The surface this nanobody covered was mostly a face of β-strands, edged by loops, where charged and polar side chains lay among tyrosines and small hydrophobic patches. It belonged to a Bacteroidia protein annotated as a nuclear pore complex subunit, possibly just one domain of it. All structures here were computed, and every effect was judged from a predicted interface rather than measured.

The target sequence: MESLLINETPDTPYVHLDHKKGIFDFNGNSIPENVPMFYEPILNWLESYVKNPNRKTVFNFRMKMISSSSSKIFFDILSIVDRIFEKENCIVRVNWYYNVYDDEIREIGLDYKDSLNAPFEIILTDTE

The starting nanobody: EVQLVESGGGLVQAGGSLRLSCVASGISVDEFGMAWYRQPPGNERDWVATISSENTFYADSVKGRFTVSRDNAKNTLYLQMNSLEPEDTATYYCWDEFDGIWGQGTLVTVSS

A model of the two together, with the target as the first chain:
């Protein structure tokens, strides 16, 4: 399967699902007008990936803003992470990055961490 | 076993330049994301720069002055620091996003 690359916009994140390396990056704002439409190709790609994942997979979330509807879709993404975690000889890790002044992003990450079985780390990226 | 060893720190005058190196073993520097963090004296560790899937990301305080890169043949992560200011004084650490492993750090002191 090929990698998926979506360039960021003011309302949608940069998304790079690098199949070759097993590095999945999400960076920026997630406030699209049509959340299901934006995330449909990402979820379809991930559903294909989980059938035969790499030995090592890392998800990196560097989110600045997340709408309520985007938060619901992220639960769907994270359910796929747990399905990868359950496979034998597969290692998966989530890195959830937050800015120290963004309590909302940190709190959302903590909620996701509590709902997930896979390794999930909350990581400070900025001090101002 | 994953190990990261930073080097290249030292004393430099404001306006000067320095290149930090982080030699990795037990992983390839191009396998997963790698980052630079710094800890100013008496303060908490701050994110500086990340390189992931051929993209780079920078803290606002260093954007335009610092460049992160890697040399796969030498299995080494670099941080090129230009236009250094006293506020850049810190111990600089490299960090492996997948394993969560830190290096030992290298001290950078920028004098006025």
């Amino acid at each position: 399967m090929e990698s998926l690359l979506i360039n960021e916009t003011p309302d949608t994140p940069y998304v790079h699902l690098d199949h070759k390396k097993g590095i999945f990056d999400f960076n920026g704002n997630s406030i699209p007008e049509n959340v299901p439409m934006f995330y449909e190709p990402i979820l379809n790609w991930l559903e294909s990936y989980v059938k035969n994942p790499n030995r090592k997979t890392v998800f990196n979330f560097r989110m600045k803003m997340i709408s309520s509807s985007s938060s619901k879709i992220f639960f769907d993404i994270l359910s796929i992470v747990d399905r990868i975690f359950e496979k034998e000889n597969c290692i998966v890790r989530v890195n959830w990055y937050y800015n120290v002044y963004d309590d909302e992003i940190r709190e959302i990450g903590l909620d996701y961490k509590d709902s997930l079985n896979a390794p999930f780390e909350i990581i400070l990226t900025d001090t101002e | 076993e994953v190990q990261l060893v930073e080097s290249g720190g030292g004393l430099v005058q404001a306006g000067g330049s320095l290149r930090l190196s982080c030699v990795a073993s037990g992983i390839s520097v191009d396998e997963f994301g790698m980052a630079w963090y710094r800890q100013p004296p008496g303060n908490e560790r701050d994110w500086v720069a990340t390189i992931s899937s051929e993209n780079t990301f920078y803290a606002d305080s260093v954007k335009g002055r610092f460049t992160v890169s890697r040399d796969n043949a030498k299995n080494t992560l670099y941080l090129q620091m230009n236009s250094l200011e006293p506020e850049d004084t810190a111990t600089y650490y490299c960090w492996d996003e997948f394993d969560g492993i830190w290096g030992q750090g290298t001290l950078v002191t920028v004098s006025s």

Residues are numbered sequentially along each chain, not by an antibody scheme. In the starting model, the binder's Phe32 in CDR1 rested on target Ile23, Lys56 and Val58. In CDR2, Ser52 and Asn55 hydrogen-bonded to target Asp25 and Tyr14, while in CDR3, Glu97 formed a salt bridge with target Arg62 and Phe98 lay beside target Ile91. Each round applied substitutions to the binder that was best so far, called the baseline, beginning with this one.

Round 1 combined Phe32Pro, Phe98Trp and Gly100Gln, and predicted binding was weaker. The two phenylalanines had shared target Lys56 and Val58, while Gly100 only grazed target Arg93. The variant could not be placed with confidence, so it offered no new contacts to explain the loss.

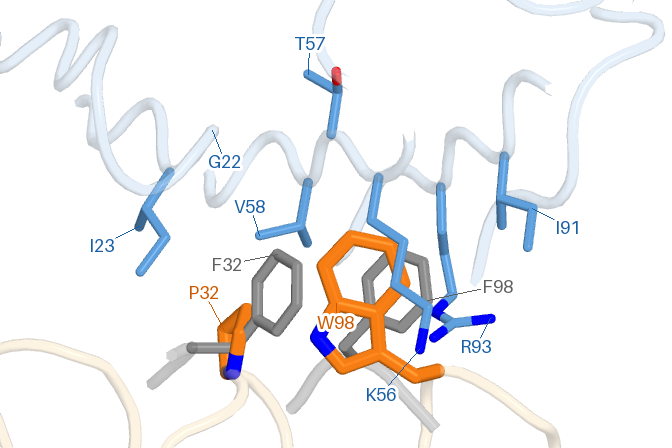
Phe98Trp and Phe32Pro near target Ile23, Lys56, Val58 and Ile91, with old side chains in gray, new ones in orange and target residues in blue. Dashes in these pictures mark polar contacts in a single prediction; the description keeps to bonds found in a majority of the models.

Round 2 put Glu97Asp alongside Phe98Trp and Gly100Gln, and the modelled interaction got weaker. Besides its salt bridge, Glu97 had hydrogen-bonded to target Asn60 and Tyr97. Aspartate keeps the charge with less reach, but with three CDR3 changes and no reliable pose, the cause remained open.

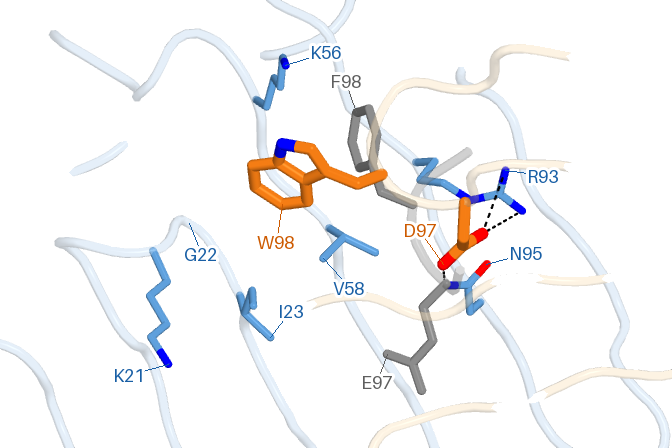
Phe98Trp and Glu97Asp with target Lys56, Val58, Arg93 and Asn95.

Glu31Met, Gly33Trp and Ala59His, in round 3, were predicted to be deleterious. The original residues had only brushed the target, the two in CDR1 near its Ile23 and the one in CDR2 near its Asp126. No dependable complex emerged, perhaps because a tryptophan needs far more room than a glycine leaves.

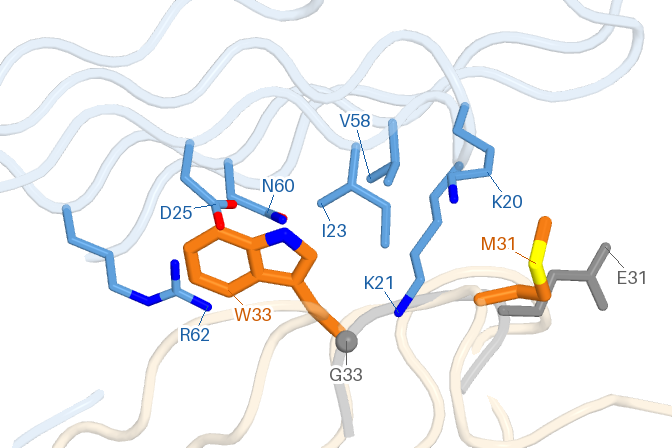
Gly33Trp and Glu31Met, laid onto the baseline pose, near target Lys21, Ile23 and Val58.

Round 4 tried Asp30Ser, Ser52Arg and Glu54Tyr, for a predicted loss. Asp30 had a backbone hydrogen bond to target Lys21, and Glu54 had no lasting contact. Arginine could complement target Asp25 in charge, but may have been too long for the spot where Ser52 bonded to it. The variant's position was uncertain, and the baseline stayed.

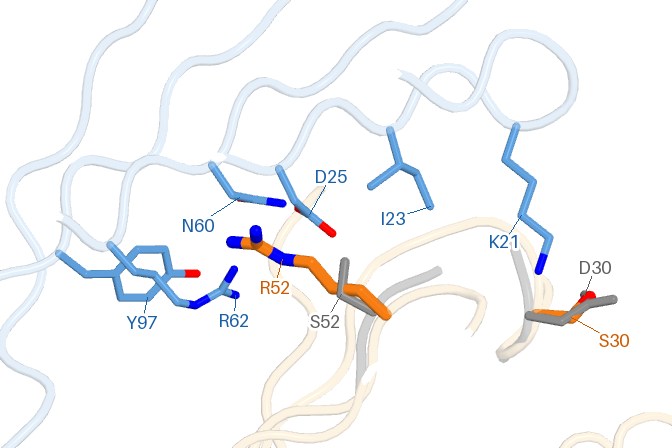
Ser52Arg and Asp30Ser, overlaid on the baseline pose, with target Lys21 and Asp25.

In round 5, Asp30Asn, Asn55Arg and Glu97Asp made predicted affinity much higher. Asn30 kept the backbone bond to target Lys21, which needs no particular side chain. Arg55 gave up a hydrogen bond to target Tyr14 but still lay against the ring, and its positive tip reached target Glu8 in a salt bridge. The shorter Asp97 lost glutamate's bonds and made only glancing contact.

Elsewhere, the binder's framework Trp47 settled against target Arg62 and Tyr97, both former partners of Glu97, while Phe32 left target Val58. Shortening residue 97 may have made room for that shift, though no substitution could be credited alone. All three were carried into the new baseline.

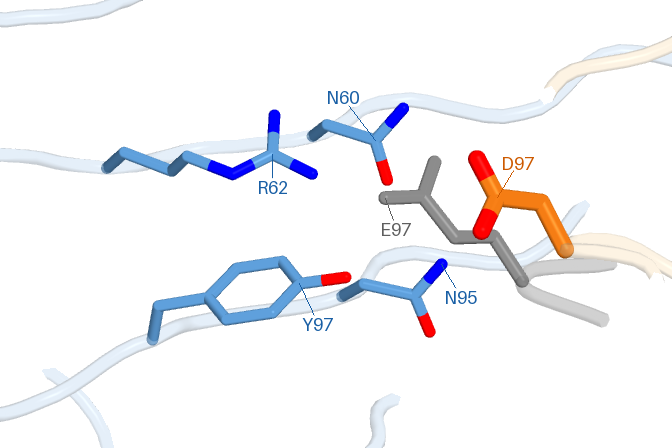
Glu97Asp among target Asn60, Arg62, Asn95 and Tyr97.

Round 6 paired Phe32Asp with Arg55Phe, and predicted binding was much weaker. The pair put a charge where a ring had covered target Ile23, and a ring where a charge had met target Glu8. Either mismatch might have mattered, but the model gave no trustworthy arrangement to check.

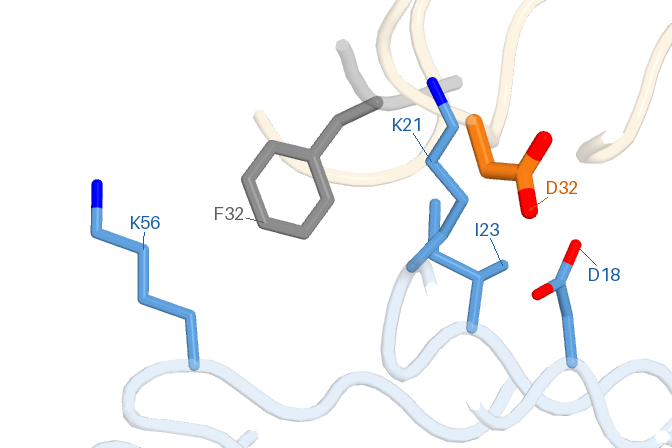
Phe32Asp beside target Lys21, Ile23 and Lys56.

Phe32Pro, Arg55Ala and Phe98Trp brought a large predicted loss in round 7. Alanine could not form the salt bridge to target Glu8, and both rings touching target Lys56 were replaced at once. With no reliable pose, these effects could not be separated.

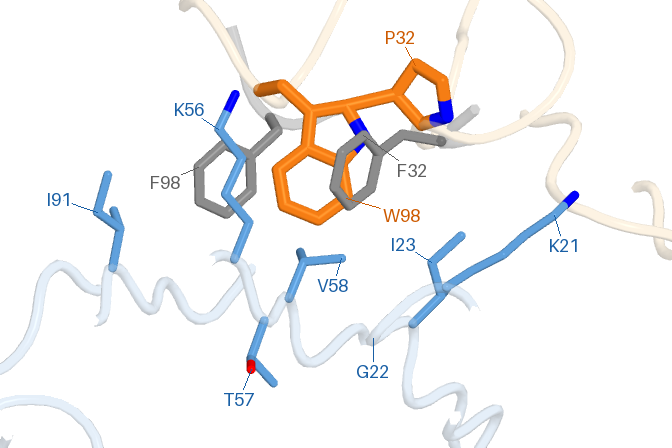
Phe98Trp and Phe32Pro, placed on the baseline pose, near target Ile23, Lys56 and Ile91.

Round 8 used only Arg55Ala and Phe98Trp, and the modelled interaction again got much weaker. Keeping Phe32 was therefore not enough. The variant lacked arginine's charge and carried a larger ring where Phe98 had met target Lys56 and Ile91, and its placement was unresolved.

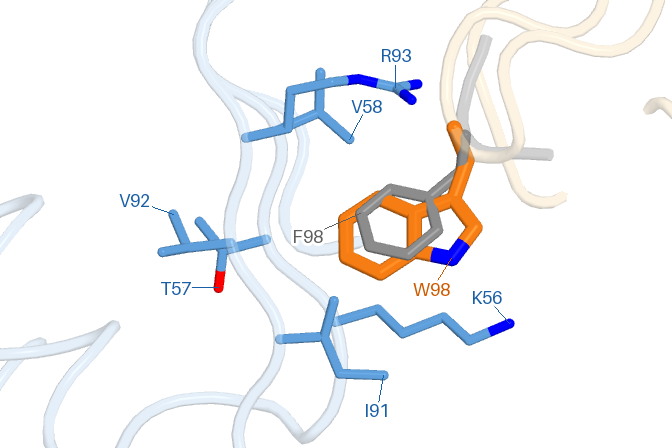
Phe98Trp with target Lys56, Val58, Ile91 and Arg93.

With Phe32Pro and Phe98Trp in round 9, predicted affinity was far lower. Arg55 was present this time, so its removal could not explain every loss. Reshaping both side chains around target Lys56 left the binder without a well-defined position.

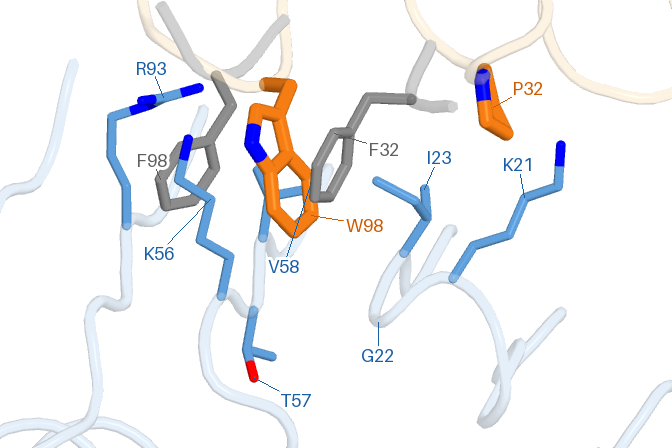
Phe98Trp and Phe32Pro around target Ile23, Lys56 and Val58.

Round 10 changed CDR2 with Glu54Thr and Phe57Gln, a pair predicted to be strongly deleterious. In the baseline, Glu54 leaned on target His16, and Phe57 spread across target Tyr14, Asp25, Asn27 and Arg62. A broad ring can cover even polar neighbours in a way that flexible glutamine probably cannot, though no credible pose was available to confirm this.

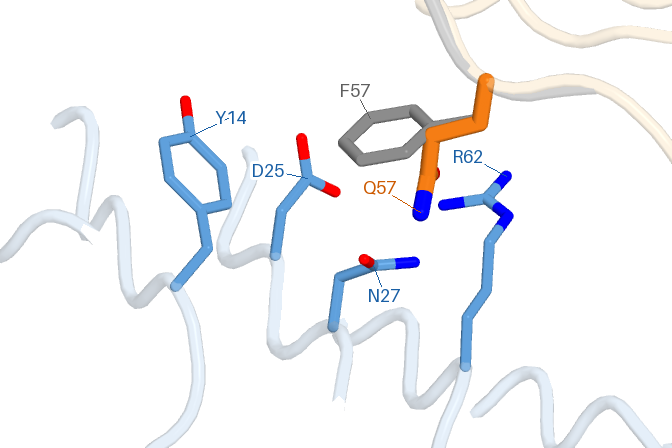
Phe57Gln, superimposed on the baseline pose, with target Tyr14, Asp25, Asn27 and Arg62.

In round 11, Asn30Trp, Ser53Leu and Arg55Asn left predicted binding much weaker. Ser53 had hydrogen-bonded to target His16 and Asp18, which leucine's side chain cannot do. The variant also added bulk near target Lys21 and removed the charge facing target Glu8, and it could not be positioned reliably.

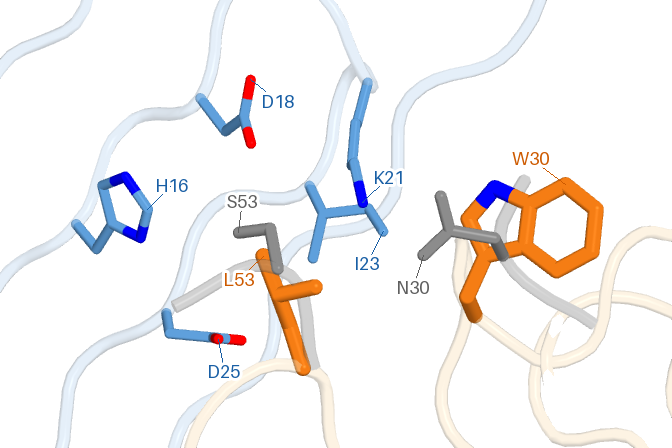
Ser53Leu and Asn30Trp near target His16, Asp18 and Lys21.

Round 12 brought Glu31Asp, Arg55Asn and Phe57His, and a steep predicted loss. Glu31 had been marginal, but the other two residues both lay against target Tyr14. Histidine is smaller and more polar than phenylalanine and may have covered that patch poorly, although the uncertain pose left this an inference.

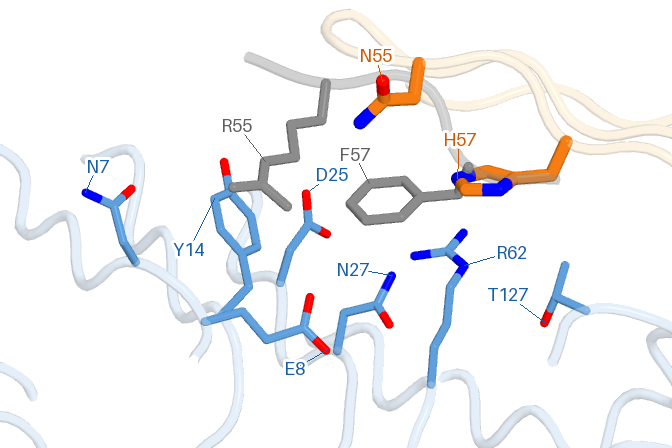
Phe57His and Arg55Asn with target Glu8, Tyr14, Asn27 and Arg62.

Ser52Pro, Glu54Met and Asp97Asn made the modelled interaction far weaker in round 13. Proline removed the hydroxyl that had suited target Asp25 and could also have bent CDR2. The other substitutions each removed a negative charge, near target His16 and Arg93 respectively. No convincing complex was found.

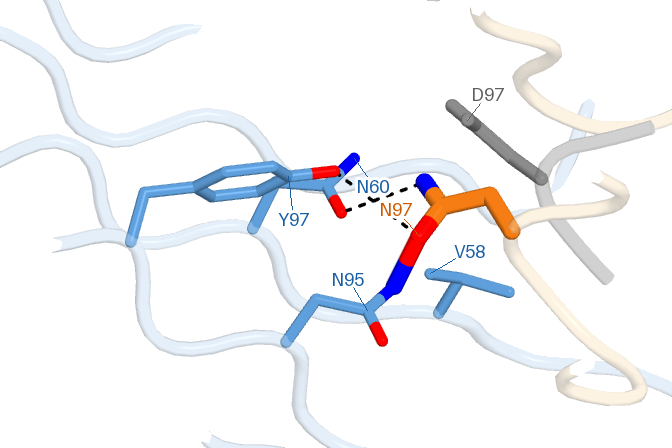
Asp97Asn near target Val58, Asn60, Asn95 and Tyr97.

Round 14 combined Phe32Pro with Gly100Gln, and predicted affinity fell sharply. Phe32 had rested on target Ile23 and Lys56, while Gly100 had no consistent partner. Less coverage by the smaller proline was one possibility, but the variant yielded no usable contacts to test it.

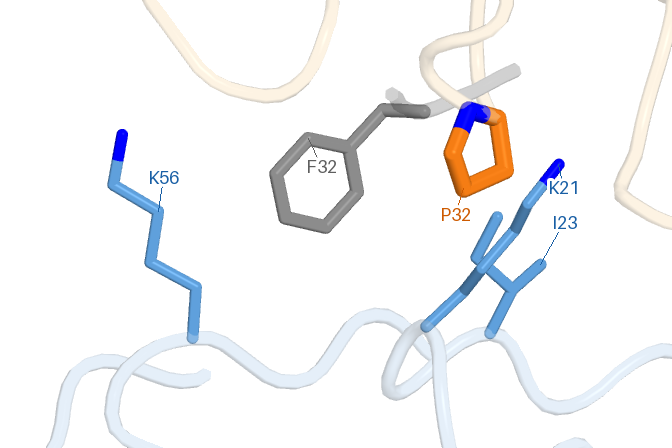
Phe32Pro, laid onto the baseline pose, beside target Lys21, Ile23 and Lys56.

Asn30Arg, Gly33Pro and Ser52Asp, in round 15, were predicted to be highly deleterious. Arg30 would bring a positive charge toward target Lys21 and Asp52 a negative one toward target Asp25, while proline would stiffen CDR1. Repulsion between like charges was plausible, though the binder's placement was too uncertain to show it.

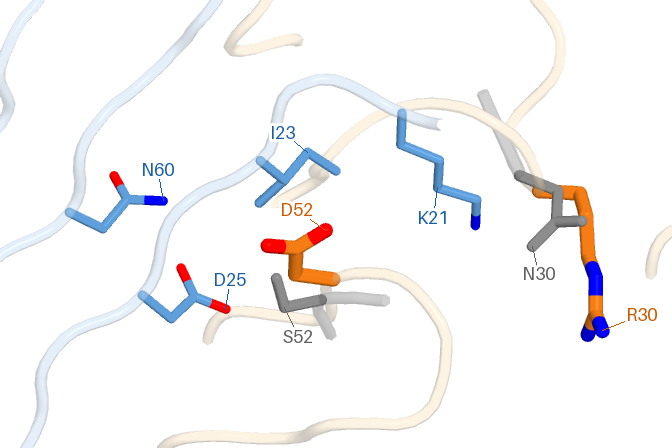
Ser52Asp and Asn30Arg, overlaid on the baseline pose, with target Lys21, Ile23 and Asp25.

Round 16 joined Arg55Ala, Phe98Trp and Gly100Gln, and predicted binding was stronger. Ala55 still touched target Tyr14, without the salt bridge to Glu8. Trp98 kept target Lys56 but not Ile91, and Phe32 slipped off that lysine. Gln100 lay against target Arg93, where glycine had offered no side chain. Meanwhile, the binder's Asp97 gained a salt bridge and a backbone hydrogen bond with that arginine, plus a hydrogen bond to target Asn95.

This variant differed from round 8 only by Gly100Gln, so glutamine made the difference in this setting, probably by steadying CDR3 against target Arg93. It had not been enough in rounds 1, 2 or 14, where its companions differed. All three substitutions entered the baseline.

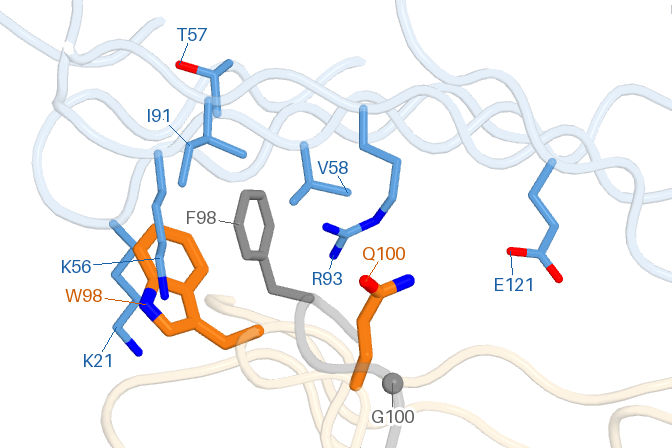
Phe98Trp and Gly100Gln with target Lys56, Ile91, Arg93 and Glu121.

In round 17, Phe32Pro and Trp95Tyr produced a large predicted gain. Phe32 by then only skimmed target Ile23, whereas the compact proline sat against both Ile23 and Lys21. The binder's Trp98 spread onto target Ile23 and Val58 and made a backbone hydrogen bond to Lys56, apparently taking over the patch Phe32 once covered. A few hydrogen bonds were lost, including that of binder Asn30 to target Lys21.

Residue 95, in CDR3, had no steady contact as either tryptophan or tyrosine, but an indirect contribution could not be excluded. Proline had appeared in several predicted losses, so its value seemed to depend on its companions. Both substitutions were kept in the new baseline.

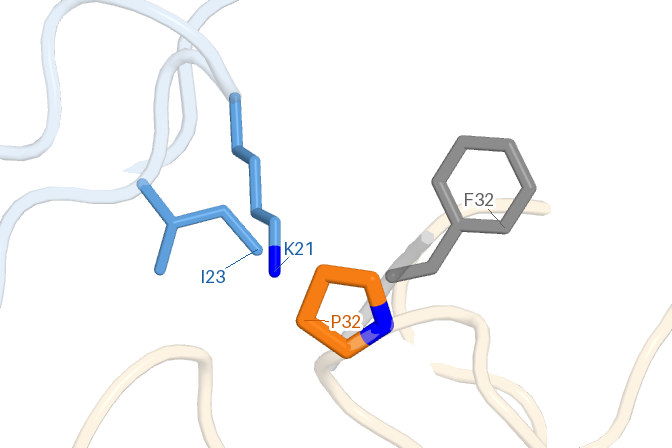
Phe32Pro next to target Lys21 and Ile23.

Round 18 tried Phe57His and Asp97Gln, and the modelled interaction got much weaker. Glutamine could not preserve Asp97's salt bridge to target Arg93, and histidine again replaced the ring spanning target Tyr14, Asp25, Asn27 and Arg62. Without a reliable pose, the loss could not be assigned to either.

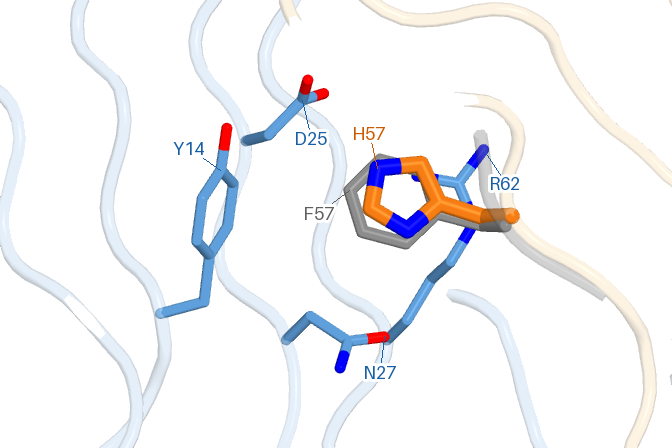
Phe57His, placed on the baseline pose, among target Tyr14, Asp25, Asn27 and Arg62.

The best design overall was the one from round 17, with a confidently modelled interface and much higher predicted affinity than the start. It carried Asp30Asn, Phe32Pro, Asn55Ala, Trp95Tyr, Glu97Asp, Phe98Trp and Gly100Gln.

Its sequence: EVQLVESGGGLVQAGGSLRLSCVASGISVNEPGMAWYRQPPGNERDWVATISSEATFYADSVKGRFTVSRDNAKNTLYLQMNSLEPEDTATYYCYDDWDQIWGQGTLVTVSS

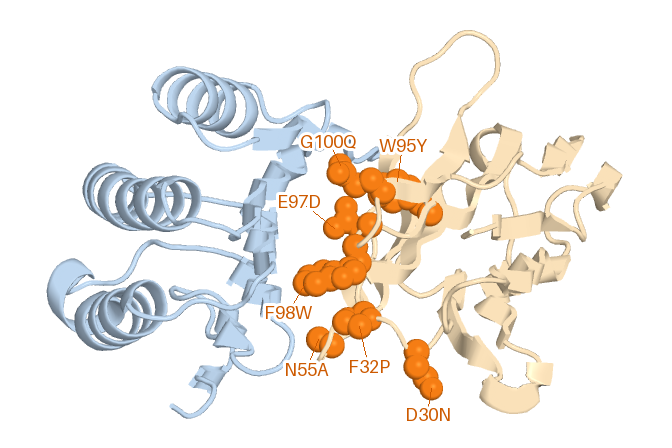
The whole final complex, with the target in pale blue, the binder in pale orange and side chains that differ from the start as orange spheres.

For this target, the predictions favor a CDR3 that pairs a large aromatic with polar neighbours: Trp98 over target Ile23, Lys56 and Val58, a short acid at 97 for target Arg93 and Asn95, and Gln100 against the same arginine. In that company, and with Tyr95, they favor a compact proline at binder position 32, beside target Lys21 and Ile23.

In CDR2, they favor small hydroxyl side chains at 52 and 53, facing target Asp25, His16 and Asp18, with Glu54 against that histidine and phenylalanine at 57 across the Tyr14 patch. Position 55 could do without its salt bridge. The framework contributed too, with Trp47 on target Arg62, Tyr97 and Thr125, Tyr37 on target Ile123, and Asp60 paired with target Lys64.

The predictions argue against replacing the two serines, making position 57 more polar, removing the charge at 97 or putting like charges face to face, though each was tried only alongside other changes. They also caution against moving substitutions one at a time, since Pro32, Trp98 and Gln100 each appeared in predicted losses and were favored only in the combinations described.